# Antibody mutants against Coxiella burnetii trigger factor

The target is the FKBP-type PPIase domain of trigger factor, a ribosome-associated chaperone, from Coxiella burnetii. The site is a cluster of aromatic and other nonpolar side chains, bordered by a strand and by loops carrying charged residues.

Target sequence: DDRVIIDFEGTLDGKPFERGSAKDFQLELGSKRMIAGFEEGIEGMKPGESKALDITFPADYPSEDLAGKAAVFNITLQKVMAPELP

Starting antibody Fv: VH: EVQLVESGGGLVKPGGSLRLSCAASGFIFSNDDMHWVRQTPEKRLEWVATIKHDGSRTYFPDSVKGRFTISRDNAKNSLYLQMNSLRAEDTAVYYCARLDTNRLFFFVNQEDVWGQGTTVTVSS VL: DIVMTQTPLSLSVTPGQPASISCKSSQRLLDSYGLQNLNWYLQKPGQSPQLLIYYAYMRASGVPDRFSGSGSGTDFTLKISRVEAEDVGVYYCMQSFTTSYTFGGGTKVEIK

Predicted structure:
Amino acid sequence: DDRVIIDFEGTLDGKPFERGSAKDFQLELGSKRMIAGFEEGIEGMKPGESKALDITFPADYPSEDLAGKAAVFNITLQKVMAPELP
Amino acid sequence: EVQLVESGGGLVKPGGSLRLSCAASGFIFSNDDMHWVRQTPEKRLEWVATIKHDGSRTYFPDSVKGRFTISRDNAKNSLYLQMNSLRAEDTAVYYCARLDTNRLFFFVNQEDVWGQGTTVTVSS
Amino acid sequence: DIVMTQTPLSLSVTPGQPASISCKSSQRLLDSYGLQNLNWYLQKPGQSPQLLIYYAYMRASGVPDRFSGSGSGTDFTLKISRVEAEDVGVYYCMQSFTTSYTFGGGTKVEIK
Repeated sequence: DDRVIIDFEGTLDGKPFERGSAKDFQLELGSKRMIAGFEEGIEGMKPGESKALDITFPADYPSEDLAGKAAVFNITLQKVMAPELP
Repeated sequence: EVQLVESGGGLVKPGGSLRLSCAASGFIFSNDDMHWVRQTPEKRLEWVATIKHDGSRTYFPDSVKGRFTISRDNAKNSLYLQMNSLRAEDTAVYYCARLDTNRLFFFVNQEDVWGQGTTVTVSS
Repeated sequence: DIVMTQTPLSLSVTPGQPASISCKSSQRLLDSYGLQNLNWYLQKPGQSPQLLIYYAYMRASGVPDRFSGSGSGTDFTLKISRVEAEDVGVYYCMQSFTTSYTFGGGTKVEIK
């Protein structure tokens, strides 16, 4: 349930793809909004750490150009925060 | 529970101004583009404003451009619509919404959130 | 602006029977990623609109499988295989192909 702040860049065959990257993105771990493997790959990272994750888009993803494709997400963990609120 | 709650609606004369507020909870507000959509008395839905997650850009249809301003305060999880030079045709229920149409491609699903609406009546 | 035309304007359906709603756009909604940028919403009496279908055919979370969307280009259809009492309300299509989102005029669905 921790919240993290990350930077990430997704690439297909080494090329960044549209809507595949963000800076200062806030993610609540356990939310399950992201594709499989993304949140799991962040677990255990320390602030300041960078990591490349190999992640495959689901076969039933709405974009036929992305469905089933293997991507690499380069992630930097900037900050870990305790769950807010109430 | 993901929730959007609008406020600030009321009765105003033509040419007047109102400021609508929307309080967000249950999601990370600063990740998402936000929108205002209105519903006329004839039950037509009209999009009226968009603001990017970081406030960097705003978008409006021609019908309200120059009269309406959208803003957000991510520290307060709040969205605002400033409406100036109001006209009778602006009479509507105004919804605060996250339409989730510009989602990053690695999201699993599209998840829209709508408030319950606040009524604006522009009448002499 | 992209004009969205819905038909019919209203529909009276015997419970358990199918329903079909058409939405036509004034230009193609297919983007460079192969997505049809057409959503369907239901507004039940006294409620806010809720998302039913996105990208023309993907059901939103929690939406029963009796709802299905189809179509491409400029012609789109929402089908309800067996209408139930809780399906009454006004159905809207919306295009998100441009940042100037536009809605169809709505289709009211009633039980007869």

Binder residues are marked HC (heavy chain) or LC (light chain), and unmarked residues belong to the target. Numbering is sequential along each chain, not by an antibody scheme. All structures and outcomes here are computed predictions, not measurements.

At the start, CDR-H3 lies against F8, F25, M34 and F73, flanked by R19 and R33. CDR-H1 meets the strand around Q26, and the light chain covers the loop around P62. Each mutant is built from and compared with the reference, the best design so far.

## HC F106V

HC F106, in CDR-H3, rests against F8, M34, I35 and F73. Is valine here a help, a hindrance or neither for predicted binding?

A help, and this mutant becomes the reference. Valine trades packing against I35 for contact with F38 and keeps the backbone hydrogen bond to I35. Elsewhere, LC Y55 gains a hydrogen bond to R19 and HC D100 loses its salt bridge to R33. The smaller side chain may fit this aromatic cluster more comfortably.

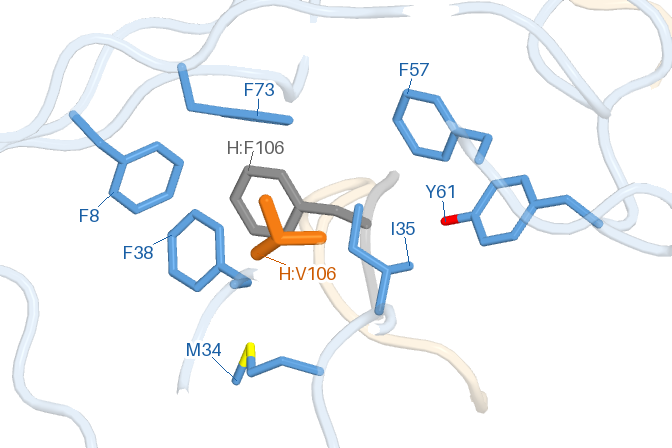
HC F106V among F8, M34, F38 and F73, with the old side chain gray, the new one orange and target residues blue. In every panel, a dashed line is a polar contact in that particular model; the text counts only contacts that most of the models share.

## HC L104V/LC G34R

HC L104 in CDR-H3 leans on R19 and F25, while LC G34 in CDR-L1 only grazes P62 and E64. How does this mutant stack up against the reference?

Behind it in predicted binding. LC R34 forms a salt bridge with E64, but HC V104 makes only faint contacts, and HC F105 loses its backbone hydrogen bond to Y61. Valine may be too short, though either mutation could be responsible.

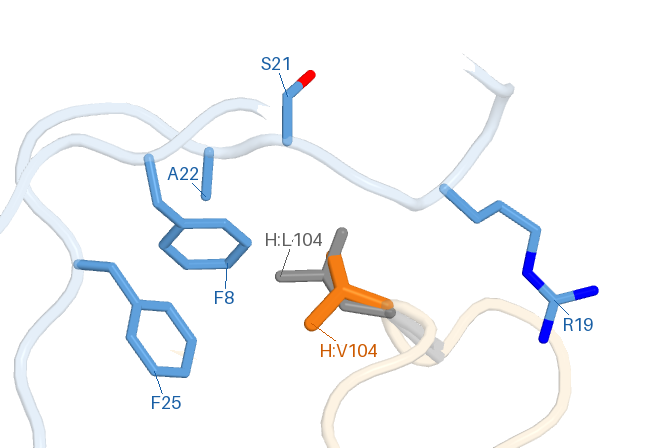
HC L104V near F8, R19, S21 and F25.

## HC N102G

HC N102 in CDR-H3 just brushes R19. Does removing its side chain hurt binding?

No, the prediction is essentially neutral, and the reference stays. Glycine also brushes R19, and a few contacts shift elsewhere. The asparagine side chain seems to contribute little directly.

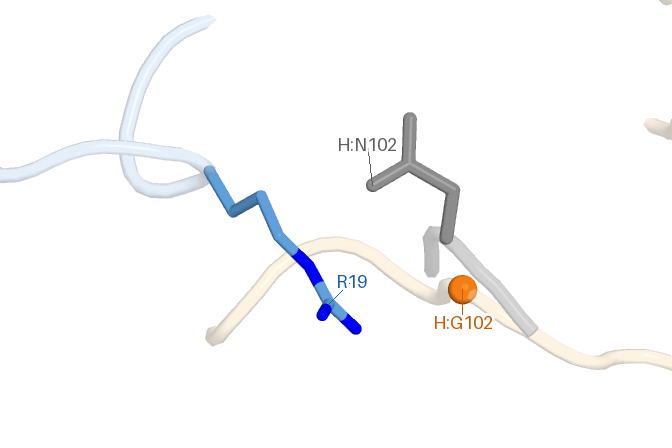
HC N102G beside R19.

## HC N102D

Aspartate puts a negative charge where HC N102 skims R19. Is this version a better binder than the reference?

No, they are predicted to be on par, so asparagine stays. A salt bridge to R19 forms, but the cost of taking water away from the charges may offset it.

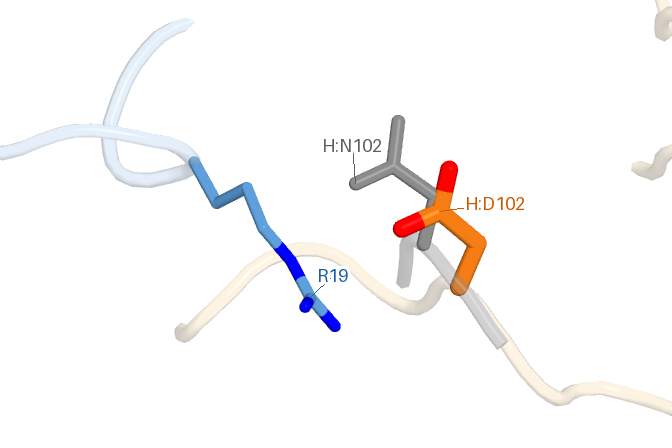
HC N102D beside R19.

## HC T101Y

HC T101, also in CDR-H3, has only marginal contact with R19. Does a bulky tyrosine help or hinder?

Neither, really, in predicted binding, and it is not kept. The ring finds no additional partner, which probably explains the lack of gain. LC Y55 loses its hydrogen bond to R19.

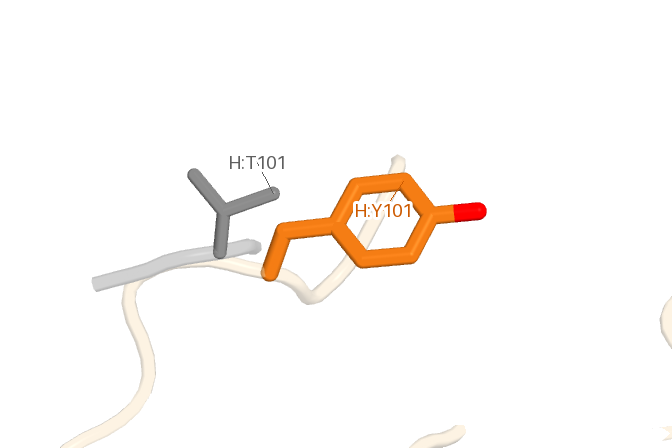
HC T101Y, with no target residue close enough to draw.

## HC S30V/LC Y33R

HC S30 in CDR-H1 scarcely reaches Q26. LC Y33 in CDR-L1 lies against E18 and hydrogen-bonds to it, while its backbone bonds to S63 and D65. Where does this mutant stand against the reference?

Ahead in predicted binding, so both mutations carry forward. HC V30 settles against Q26, and LC R33 gives up E18 for a salt bridge with D65 and a backbone hydrogen bond with E64. A positive charge plausibly suits this acidic loop, but its effect cannot be separated from the added packing.

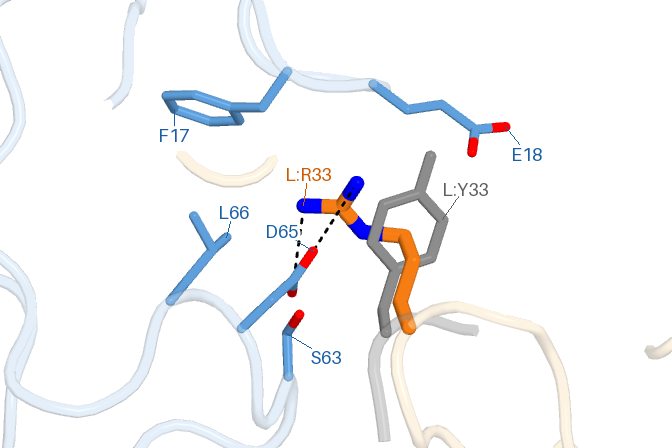
LC Y33R near E18, S63 and D65.

## LC G34Y/M58V

LC G34 sits at the fringe of P62 and E64, and LC M58 in CDR-L2 rests on P62. Does replacing them hurt binding?

No, it is predicted to help, and this is the new reference. LC Y34 lies against D65, LC V58 keeps the P62 contact, and HC F105 picks up F57. Tyrosine may cover surface that glycine leaves bare, although neither mutation is tested alone.

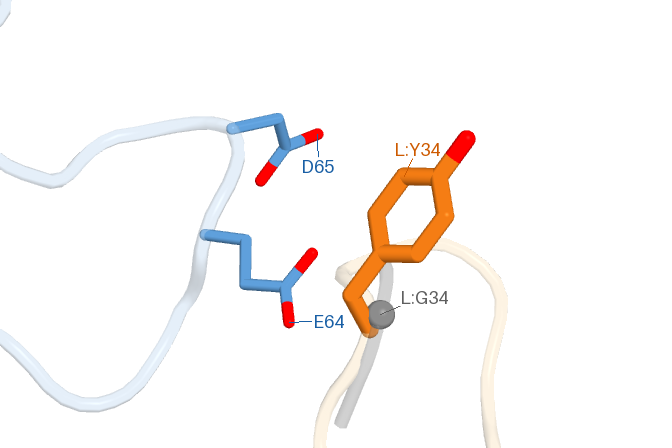
LC G34Y beside E64 and D65.

## HC N31M/N102Q

HC N31 in CDR-H1 contacts F25 and Q26 and hydrogen-bonds to the Q26 backbone, while HC N102 grazes R19. Does this pair make a better binder?

No, a far poorer one by prediction. HC M31 touches Q26 and L27 but loses the hydrogen bond, and HC Q102 remains peripheral. The HC E111 salt bridge to R33 and the LC Y55 bond to R19 also disappear. Losing a polar anchor on the strand is a likely contributor.

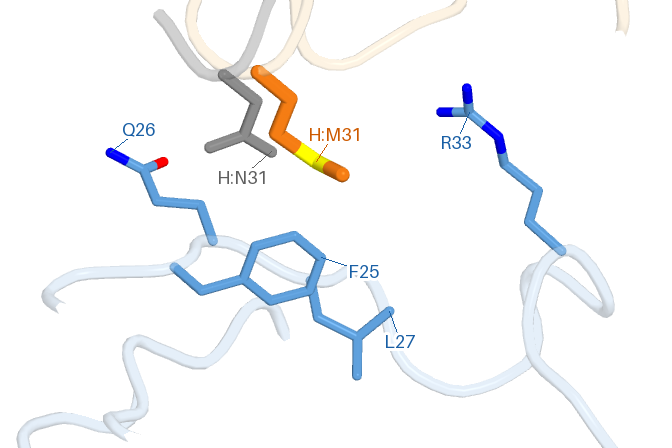
HC N31M near F25, Q26 and L27.

## LC Y57L

LC Y57 in CDR-L2 hydrogen-bonds to the backbone of P62. Is leucine a help, a hindrance or neither?

Neither, for modelled binding, and tyrosine stays. Leucine makes no lasting target contact, suggesting that this hydrogen bond is dispensable.

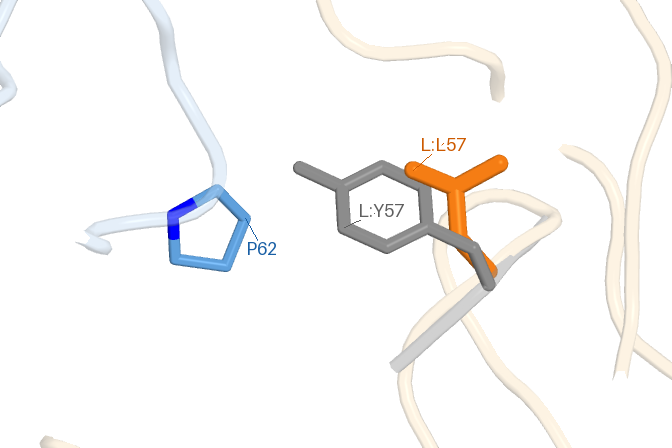
LC Y57L beside P62.

## HC V106P/LC R33F

HC V106 nestles among F8, M34, F38 and F73. LC R33 pairs with D65, and its backbone bonds to S63. How does this mutant compare with the reference?

Far behind in predicted binding. Proline keeps valine's contacts, while LC F33 lies against E18 and loses both polar links. The missing charge may matter, as may proline's constraint on the CDR-H3 backbone.

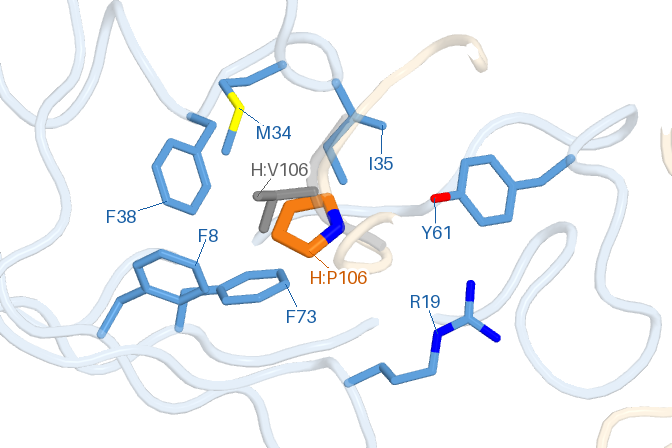
HC V106P among F8, M34, I35, F38 and F73.

## HC R103L/F105N

In CDR-H3, the HC R103 backbone bonds to R19, and the HC F105 ring contacts F17, E18, R19, F57, Y61 and L66. Do these mutations hurt binding?

Yes, predicted binding suffers badly. HC L103 hardly reaches the target. HC N105 hydrogen-bonds to Y61 and the E18 backbone but packs less widely, and LC R33 and LC Y34 lose D65. The new polar bonds apparently cannot replace an aromatic ring, though HC R103L may share the blame.

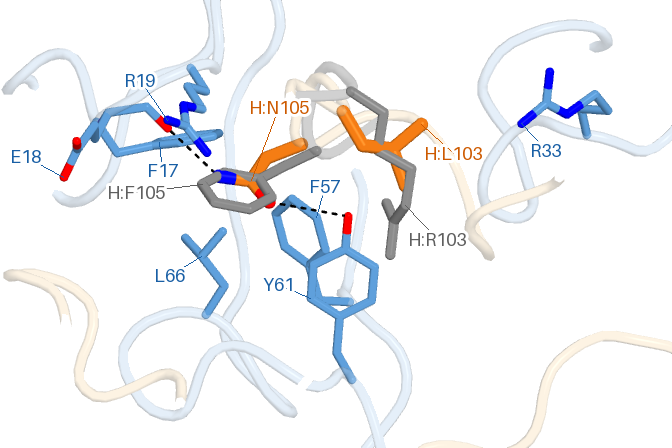
HC R103L/F105N near F17, R19, F57, Y61 and L66.

## HC L104M/V106Y

HC L104 lies on R19 and F25, and HC V106 occupies the nonpolar cluster. Is this version better than the reference?

No, it is predicted to bind far more poorly. HC Y106 sits by E18, R19 and L66 instead, without the backbone bond to I35, and HC M104 only skims R19. Tyrosine's bulk and hydroxyl may be unwelcome in the cluster, displacing the loop, but its effect is not isolated.

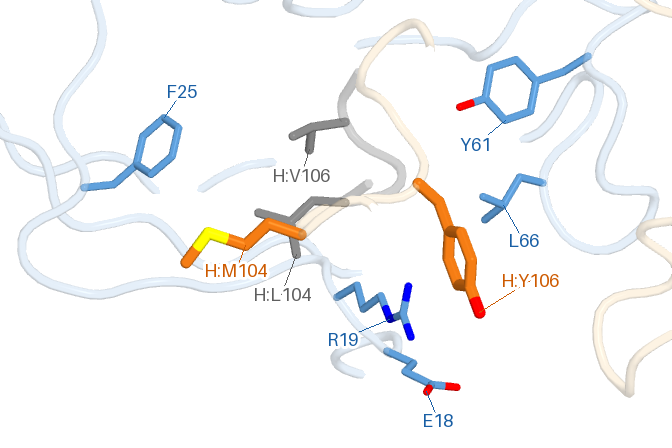
HC L104M/V106Y near E18, R19, F25, Y61 and L66, with the old binder laid onto the new pose.

## HC L104I/LC V58I

HC L104 contacts R19 and F25, and LC V58 contacts P62. Is isoleucine at both positions a help or a hindrance?

A large hindrance to predicted binding. LC I58 still meets P62, while HC I104 trades R19 for F8. HC F105 loses F17 and its backbone bond to Y61. That bond also disappears in the mutant containing HC L104V, so branching next to the backbone may disturb this loop.

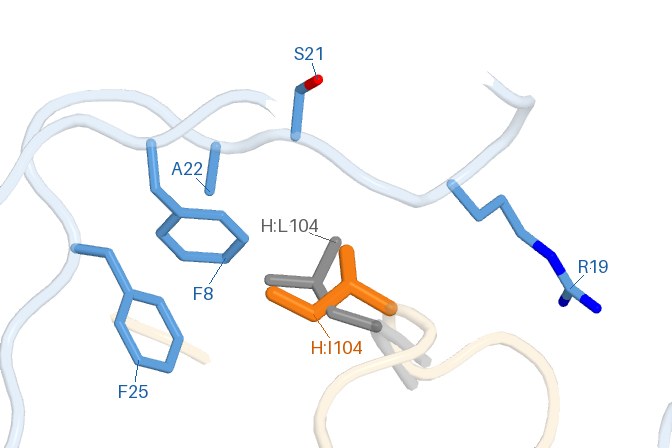
HC L104I near F8, R19 and F25.

## HC V106F/V108Q

HC V106 sits in the cluster, and nearby HC V108 rests against R33, M34 and I35. How does this mutant measure up?

Far behind the reference in computed binding. HC F106 keeps valine's partners and adds F25, whereas HC Q108 retains only the backbone bond to R33. Phenylalanine already trails valine at HC 106 in the earlier comparison, and lost nonpolar packing at HC 108 probably adds to the cost.

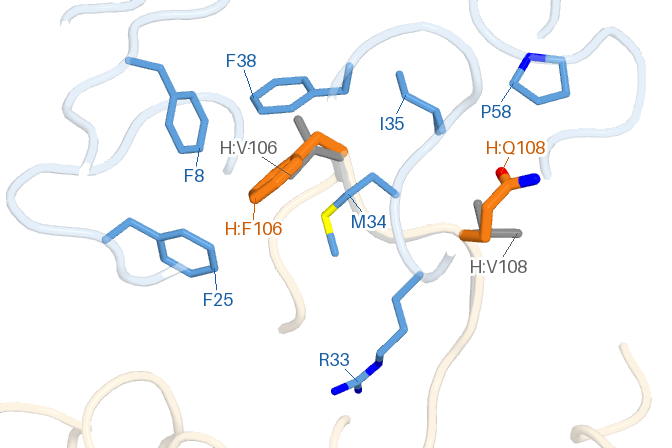
HC V106F/V108Q near F8, F25, R33, M34 and I35.

## HC N102D on the updated reference

HC N102 still grazes R19, but the reference now includes HC S30V and LC Y33R/G34Y/M58V. Does aspartate hurt binding here?

Yes, predicted binding falls sharply. The R19 salt bridge forms again, and HC F105 loses contact with F57. These contacts do not explain so large a drop from a previously neutral mutation, whose effect may depend on the surrounding sequence.

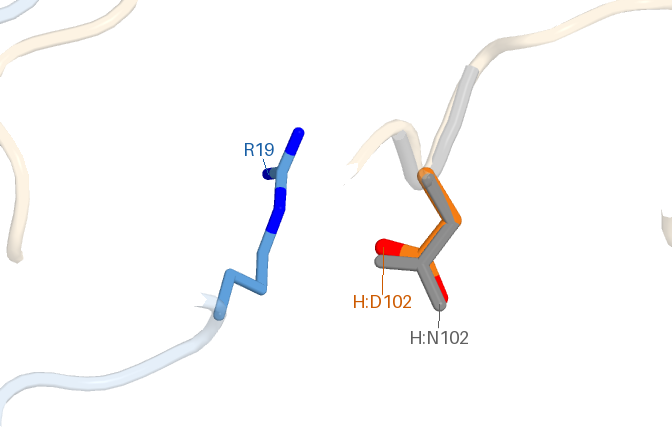
HC N102D next to R19.

## The best design and what the target wants

The best design carries HC S30V/F106V and LC Y33R/G34Y/M58V. Its interface is confidently modelled, and its predicted binding is far better than that of the start.

Final sequence: VH: EVQLVESGGGLVKPGGSLRLSCAASGFIFVNDDMHWVRQTPEKRLEWVATIKHDGSRTYFPDSVKGRFTISRDNAKNSLYLQMNSLRAEDTAVYYCARLDTNRLFVFVNQEDVWGQGTTVTVSS VL: DIVMTQTPLSLSVTPGQPASISCKSSQRLLDSRYLQNLNWYLQKPGQSPQLLIYYAYVRASGVPDRFSGSGSGTDFTLKISRVEAEDVGVYYCMQSFTTSYTFGGGTKVEIK

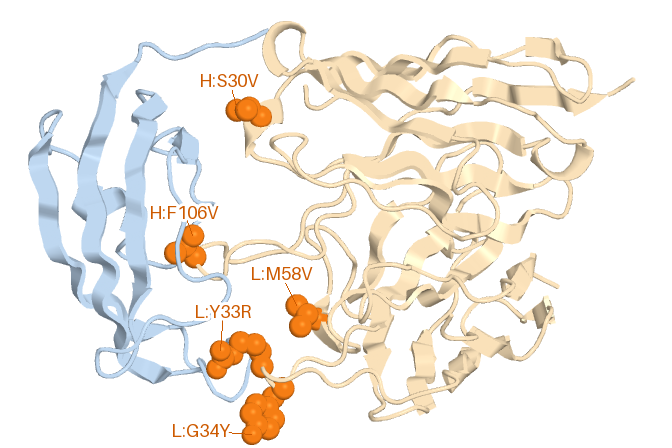
The whole complex, with the target pale blue, the binder pale orange and side chains that differ from the start as orange spheres.

The predictions favor a closely fitted nonpolar CDR-H3: leucine at HC 104, an aromatic ring at HC 105, compact valine at HC 106 and valine at HC 108. Backbone hydrogen bonds tie this stretch to R19, R33, I35 and Y61. HC F107 against F25 and M34, and HC E111 paired with R33, also take part but are never varied.

Around this core, they favor asparagine at HC 31 and valine at HC 30 by Q26, arginine at LC 33 and tyrosine at LC 34 facing D65, and valine at LC 58 on P62. Apart from valine at HC 106, these preferences rest on paired mutations.

The predictions argue against replacing leucine at HC 104, placing large rings or proline at HC 106, putting polar side chains at HC 105 or HC 108, and giving up the polar links to Q26 and D65. Aspartate at HC 102 is neutral at best, despite its salt bridge to R19.